Client: The target is a DUF982 domain-containing protein from Ensifer. The site mixes oily side chains with hydroxyls and acids, so how does a binder cover the former without stranding the latter?

Target: MAEDRWEREERYGRDLEKAKQPAPWNESVVISLPNADHEVLVGSASEAVAVLRNTWSGSRSGPAYQAALTTCLEAMNGHLPGYMARLAFEEAAREAGVLR

Starting minibinder: SREERERRRRRLKRRFREAMEGLQKALERLRREMSGAGDEAKRRALMRRMRALRLAFALFLERFREAMRELQ

Consultant: Each variant can be compared with the best design so far, whose sequence changes only when a variant improves on it. All structures and effects on binding here are computed, with nothing measured in a laboratory.

Client: Take the binder swaps Arg15Gln, Leu30Phe and Phe60Leu. Arg15 touches target Tyr83, Leu30 has no steady partner, and Phe60 rests against target Tyr83 and Leu87.

Consultant: Predicted affinity decreases. Gln15 keeps its contacts and Phe30 reaches target Glu74, but Leu60 trades Tyr83 for target Met84, while binder Ala56 and Phe57 lose their packing. Removing the ring at 60 may unsettle this patch.

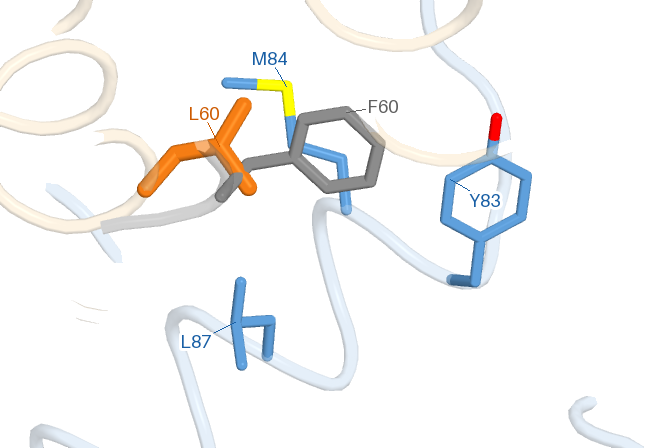
Phe60Leu, with the old side chain gray, the new one orange, and target Tyr83, Met84 and Leu87 blue. These views use one predicted model apiece and draw its polar contacts as dashes; the discussion ignores those that don't recur across predictions.

Client: What about Arg15Glu, Ser35Ala and Arg63Glu? Arg15 meets target Tyr83, Ser35 is free, and Arg63 touches target Leu87 and forms salt bridges with Glu90 and Glu91.

Consultant: Computed binding goes down. Glu15 holds Tyr83 and Ala35 stays free. Glu63 keeps Leu87 but loses the bridges, and placing an acid near the target's acids probably hurts.

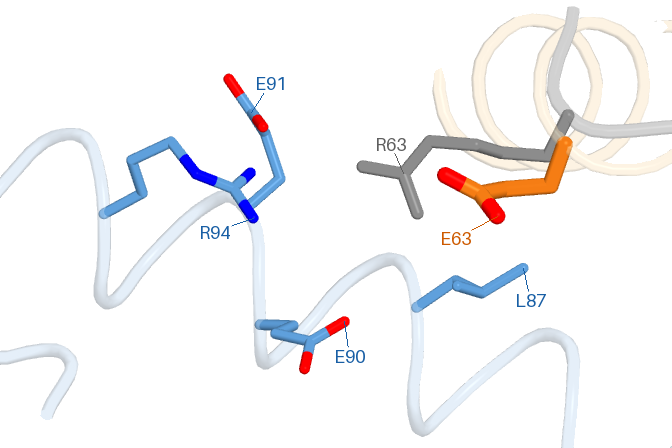
Arg63Glu with target Leu87, Glu90, Glu91 and Arg94.

Client: And Arg29Glu with Asp39Ser? Arg29 pairs with target Glu74 and hydrogen-bonds to His79, while Asp39, in the binder's loop, has no steady partner.

Consultant: Predicted affinity decreases sharply. Neither new residue engages the target, and binder Glu18 loses its hydrogen bond to target Tyr83. Removing a positive partner for Glu74 may contribute.

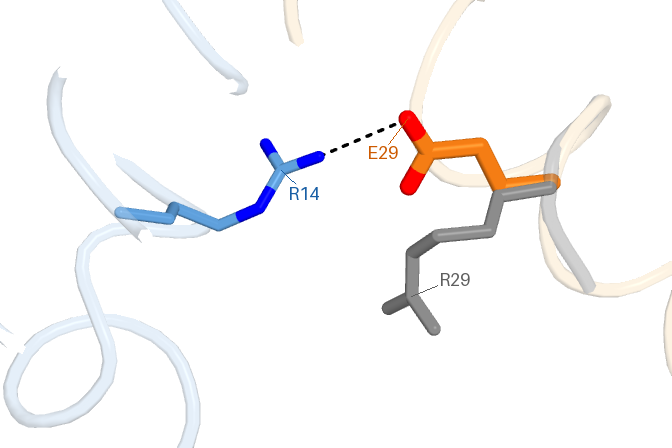
Arg29Glu with target Arg14, the old binder overlaid on the new pose.

Client: Consider Glu33Arg, Ala56Lys and Phe57Leu. Glu33 is unengaged, while on the binder's second helix Ala56 touches target Thr71 and Phe57 touches target Met84.

Consultant: Computed binding goes far down, and no reliable pose emerges. Burying lysine's charge or losing the ring could be responsible, but there are no contacts to judge by.

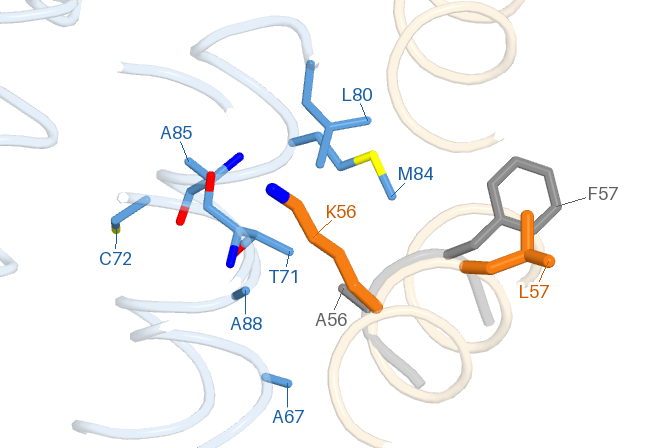
Phe57Leu and Ala56Lys overlaid on the earlier pose, with target Thr71, Leu80, Met84 and Ala88.

Client: How do Ala19Gly and Ala56Phe fare? Ala19 grazes target Pro81, Tyr83 and Met84, and Ala56 sits against target Thr71.

Consultant: Predicted affinity is about unchanged. Phe56 adds target Met84, Leu87 and Ala88, but binder Phe57 loses Met84 and Glu18 loses its hydrogen bond. Gains and losses seem to cancel.

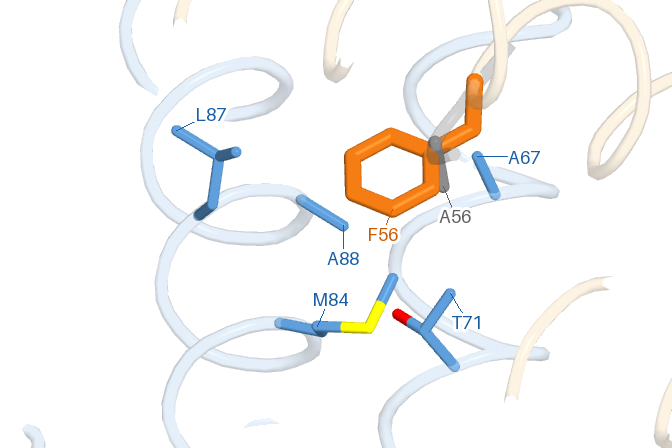
Ala56Phe with target Ala67, Thr71, Met84, Leu87 and Ala88.

Client: What of Ala52Asn and Leu53Ile, on the second helix? Both old residues touch target Thr70, and Ala52 also meets target Gln66.

Consultant: Predicted affinity increases, so both swaps carry forward. Asn52 hydrogen-bonds to Thr70 and adds target Ala67, while Ile53 extends to target Glu74 and Leu80. Binder Glu33 also gains a hydrogen bond to target Tyr12. An amide suits threonine's hydroxyl, and isoleucine's branching may fit better, though neither swap can take sole credit.

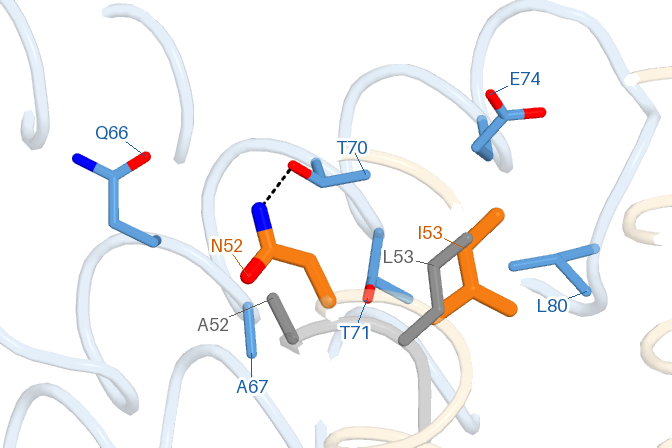
Ala52Asn and Leu53Ile with target Gln66, Ala67, Thr70, Glu74 and Leu80.

Client: Suppose that design takes Arg15Gln, Leu23Val and Arg29Glu. On the target, Arg15 touches Tyr83, Leu23 grazes Leu80, and Arg29 holds Glu74 and His79.

Consultant: Computed binding holds roughly level. Gln15 keeps Tyr83, Glu29 disengages, and Val23 settles against target Leu80 and Met84. Either that packing offsets the lost salt bridge, or Arg29 is less essential than it first appears.

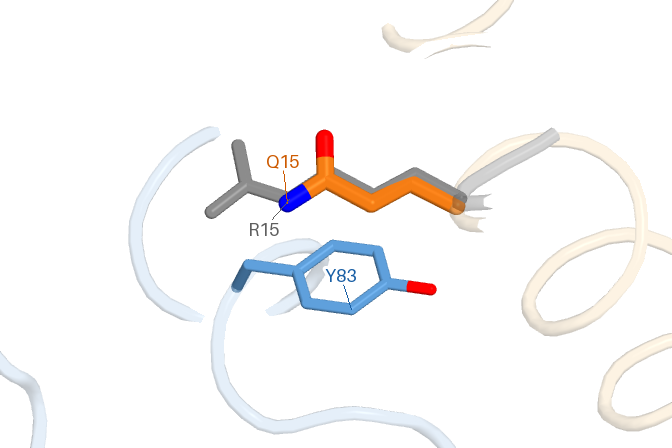
Arg15Gln with target Tyr83.

Client: And Arg29Glu, Ala41Arg and Asn52Lys? Arg29 has those same partners, Ala41 touches target Arg5 and Arg8, and Asn52 bonds to target Thr70.

Consultant: There is a large decrease in predicted affinity, with no trustworthy pose. Arg41 might repel the target's arginines, and lysine may fit poorly where the amide sits, but both are conjecture.

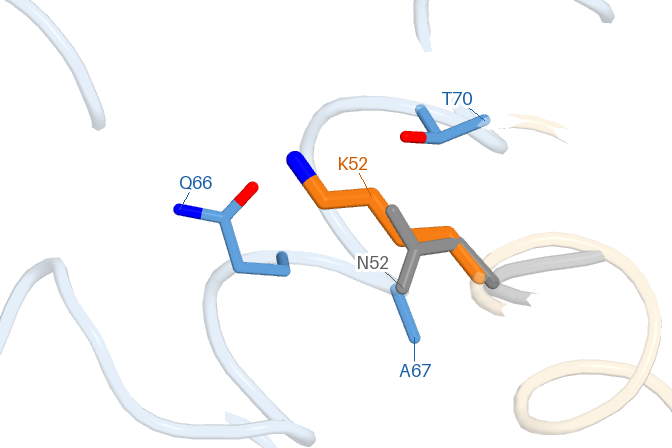
Asn52Lys overlaid on the earlier pose, with target Gln66, Ala67 and Thr70.

Client: What happens with Arg14His and Ile53Ala? Binder Arg14 only brushes target Tyr83, while Ile53 lies against target Thr70, Glu74 and Leu80.

Consultant: Computed binding goes down steeply, and the binder's placement becomes uncertain. Alanine probably leaves a gap at 53, although the histidine's share is unknown.

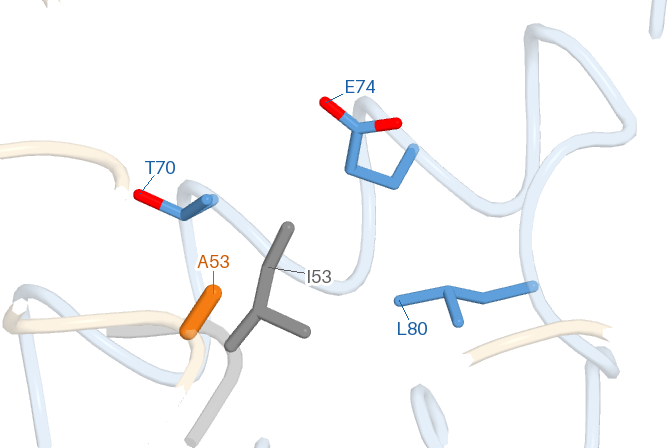
Ile53Ala overlaid on the earlier pose, with target Thr70, Glu74 and Leu80.

Client: Take Ala41Glu, Arg48Gln and Asn52Ala. Ala41 meets target Arg5 and Arg8, Arg48 pairs with target Glu9, and Asn52 bonds to target Thr70.

Consultant: Predicted affinity hardly moves. Glu41 and Gln48 have no steady partners. Ala52 still touches Thr70 without the hydrogen bond, and binder Leu55 picks up target Pro63 and Ala67, perhaps compensating. The amide appears dispensable here.

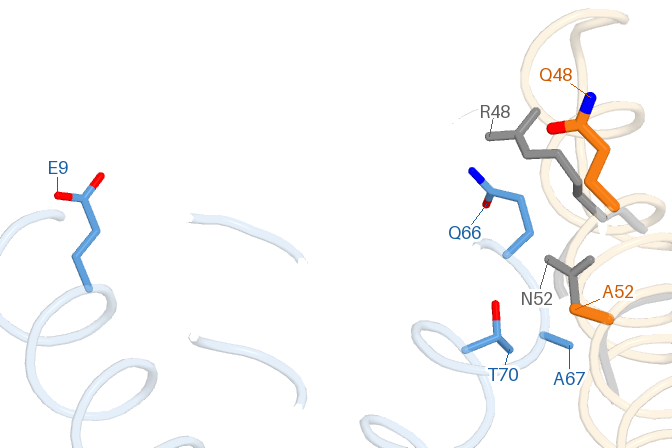
Asn52Ala and Arg48Gln with target Glu9, Gln66, Ala67 and Thr70.

Client: How about Arg15Gln, Asp39Ser and Ile53Val? On the target, Arg15 meets Tyr83, Asp39 now pairs with Arg8, and Ile53 covers Thr70, Glu74 and Leu80.

Consultant: Computed binding goes down. Gln15 retains its contacts, Ser39 loses the salt bridge, and Val53 merely skims Thr70 and Leu80. As with alanine, the side chain at 53 seems too short.

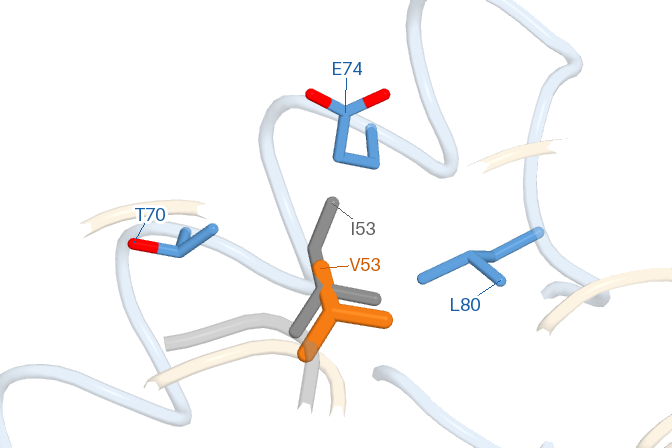
Ile53Val with target Thr70, Glu74 and Leu80.

Client: And Ala41Tyr with Phe60Gly? Ala41 adjoins target Arg5 and Arg8, and Phe60 spans target Tyr83, Met84 and Leu87.

Consultant: Predicted affinity decreases greatly. Tyr41 keeps both arginines, but Gly60 scarcely reaches Leu87, which binder Leu59 and Arg63 also release. Glycine is the likelier cause, since it removes a hydrophobic ring and tends to destabilize helices.

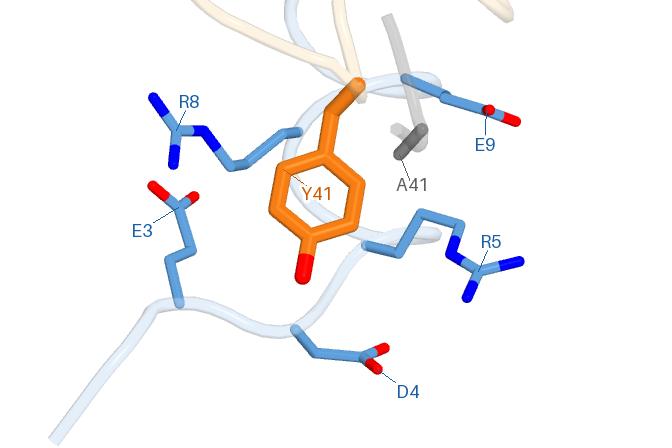
Ala41Tyr with target Arg5, Arg8 and Glu9.

Client: What do Glu33Thr and Arg49Met do? Both old residues hydrogen-bond to target Tyr12, and Arg49 also touches target Leu16 and Thr70 and pairs with Glu74.

Consultant: With these, computed binding goes down. Thr33 disengages and Met49 keeps only Thr70. Methionine resembles arginine's oily stem but lacks its charged tip, so the missing polar contacts plausibly explain the loss.

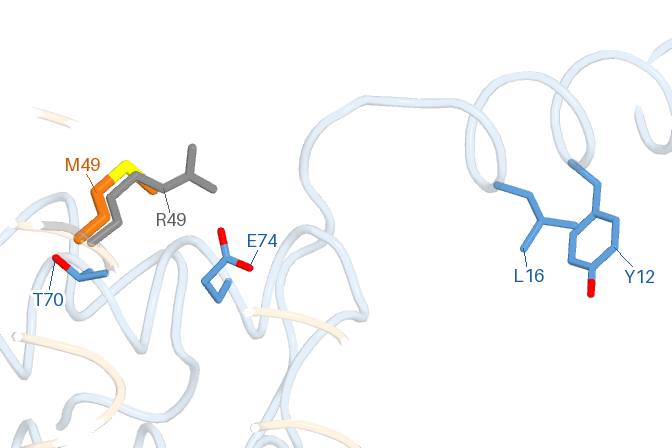
Arg49Met with target Tyr12, Leu16, Thr70 and Glu74.

Client: Consider Gly22Ala, Phe57Leu and Phe60Trp. Gly22 grazes target His79 and Leu80, both phenylalanines touch target Met84, and Phe60 adds Tyr83 and Leu87.

Consultant: Predicted affinity decreases sharply, leaving no dependable pose. Both variants containing Phe57Leu end this way, hinting that this ring matters, though tryptophan could also crowd position 60.

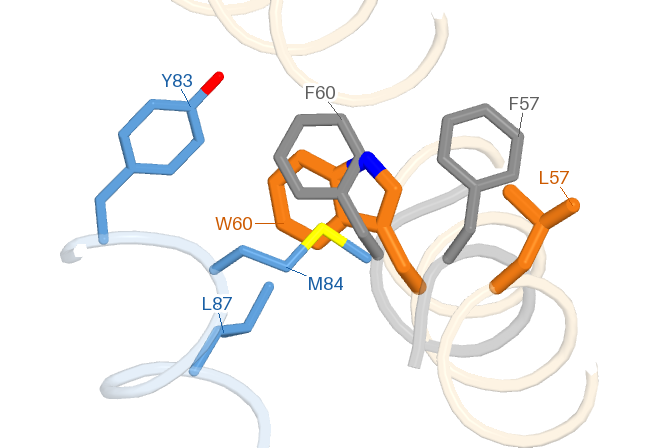
Phe60Trp and Phe57Leu overlaid on the earlier pose, with target Tyr83, Met84 and Leu87.

Client: What about Leu46Ile, Ala56Trp and Arg63His? On the target, Leu46 touches Tyr12, Ala56 touches Thr71, and Arg63 engages Leu87, Glu90 and Glu91.

Consultant: Computed binding goes far down, without a settled pose. Position 56 accommodates phenylalanine in an earlier variant, but tryptophan may exceed the available room. The other swaps cannot be ruled out.

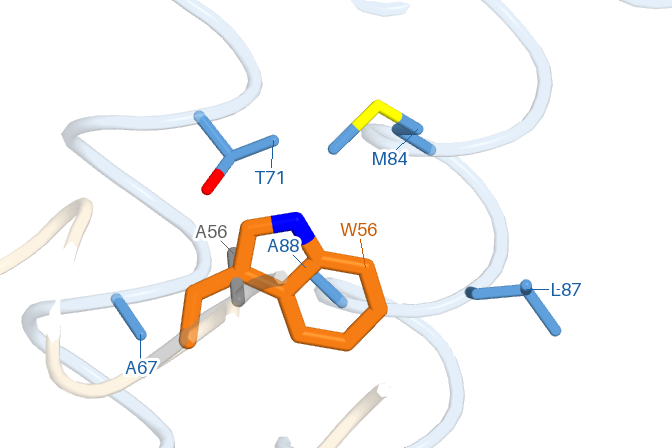
Ala56Trp overlaid on the earlier pose, with target Thr71, Met84, Leu87 and Ala88.

Client: And Arg29Glu with Ala41Glu? Arg29 holds target Glu74 and His79, and Ala41 touches target Arg5 and Arg8.

Consultant: The result is a large decrease in predicted affinity. Glu29 keeps only some packing against His79, and Glu41 disengages. Each swap also appears in a neutral variant, so the cost seems to depend on context, perhaps on weakening both regions without compensation.

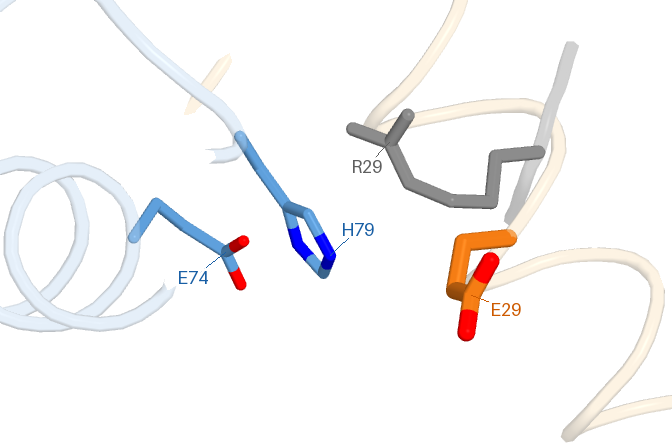
Arg29Glu with target Glu74 and His79.

Client: Take Ala26Arg and Arg63His. Ala26, on the first helix, brushes target Leu80. Arg63 touches target Leu87 and bridges Glu90 and Glu91, close to the target's positive Arg94.

Consultant: Computed binding goes up, making this the best design so far. Arg26 pairs with target Glu74 and lies against His79, taking over from binder Arg29. His63 keeps Leu87, giving up both the bridges and the like-charge encounter. Position 26 may present arginine better, or histidine may relieve repulsion; the two cannot be separated.

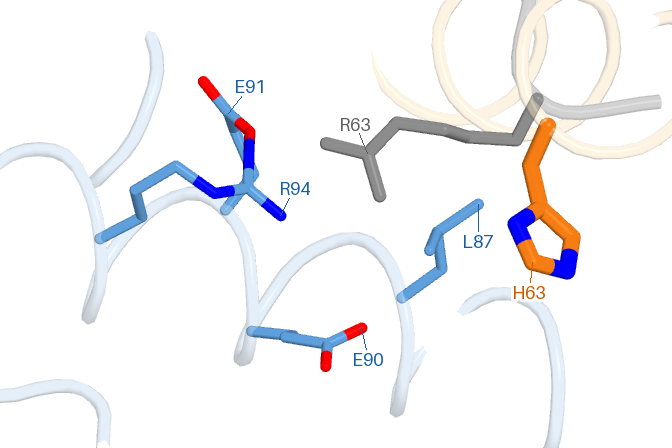
Arg63His with target Leu87, Glu90, Glu91 and Arg94.

Client: From there, what of Glu18Asp and Arg26Tyr? Glu18 hydrogen-bonds to target Tyr83, and Arg26 engages target Glu74 and His79.

Consultant: Predicted affinity decreases steeply. The shorter Asp18 loses Tyr83. Tyr26 hydrogen-bonds to Glu74 and His79 but offers no charge pairing. Lost reach and lost charge may both matter.

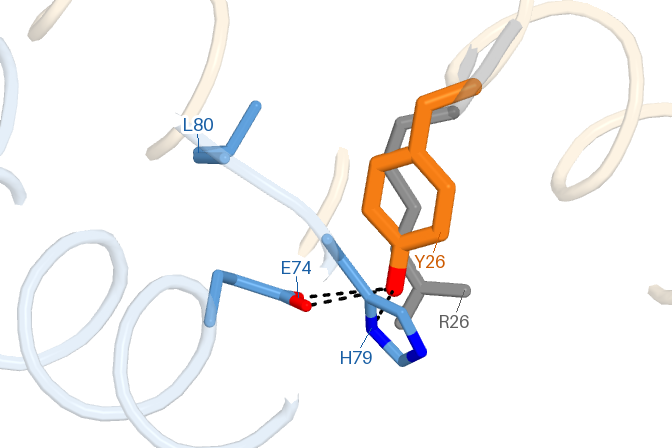
Arg26Tyr with target Glu74, His79 and Leu80.

Client: How about Arg15Gln, Gly22Met and Leu59Val? On the target, Arg15 meets Tyr83, Gly22 grazes His79 and Leu80, and Leu59 touches Glu91.

Consultant: Predicted affinity increases, and all three swaps are kept. Met22 lies across the target loop at His79, Leu80 and Pro81. Val59 touches target Leu87 and Glu91, Gln15 keeps its contacts, and binder Glu18 adds packing against Tyr83. Flexible methionine plausibly fills space that glycine leaves empty, though no variant isolates it.

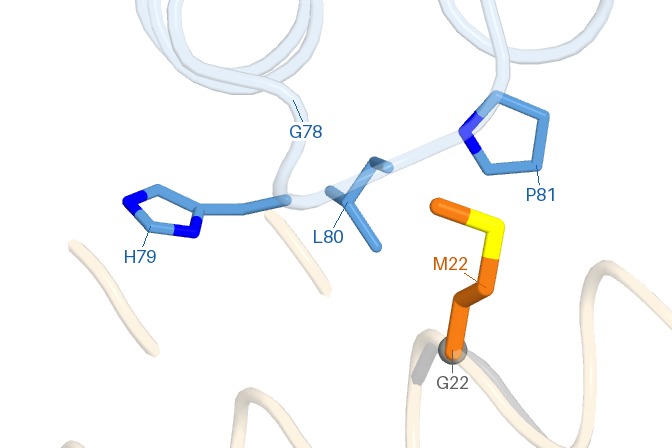
Gly22Met with target Gly78, His79, Leu80 and Pro81.

Client: Which design comes out best overall?

Consultant: That one, carrying Arg15Gln, Gly22Met, Ala26Arg, Ala52Asn, Leu53Ile, Leu59Val and Arg63His. Its predicted affinity is far above the start's, and its interface is modelled with confidence.

Final sequence: SREERERRRRRLKRQFREAMEMLQKRLERLRREMSGAGDEAKRRALMRRMRNIRLAFAVFLEHFREAMRELQ

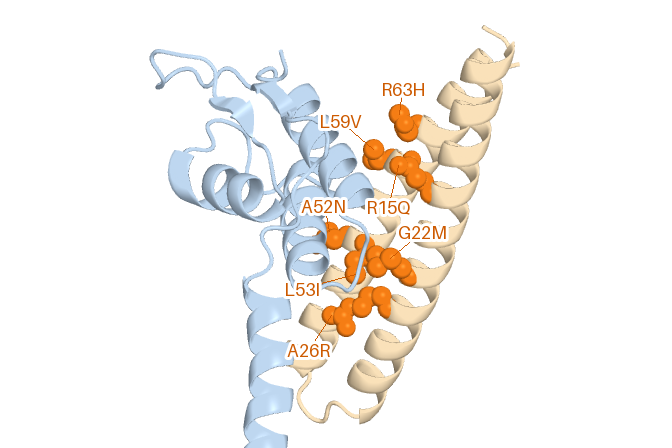
The whole final complex, with the target pale blue, the binder pale orange, and side chains that differ from the start as orange spheres.

Client: So what does this target want from a binder?

Consultant: The predictions favor a fitted hydrophobic middle with polar partners around it, though grouped swaps make each position's role an inference. On the binder's second helix, that means isoleucine at 53 against target Glu74 and Leu80, and phenylalanines at 57 and 60 over target Tyr83, Met84 and Leu87. Alanine suffices at 56, Val59 and His63 help cover target Leu87, and Asn52 offers target Thr70 an apparently optional hydrogen bond.

On the first helix, they favor methionine at 22 against the target loop, and glutamate at 18 reaching target Tyr83, beside a tolerant position 15. Target Glu74 is best served by positive partners, here binder Arg26 and, in earlier designs at least, Arg49.

They disfavor shrinking 53, replacing the phenylalanines, lysine or tryptophan at 56, an acid at 63, shortening 18, and removing Glu74's arginine partners without gaining something in return.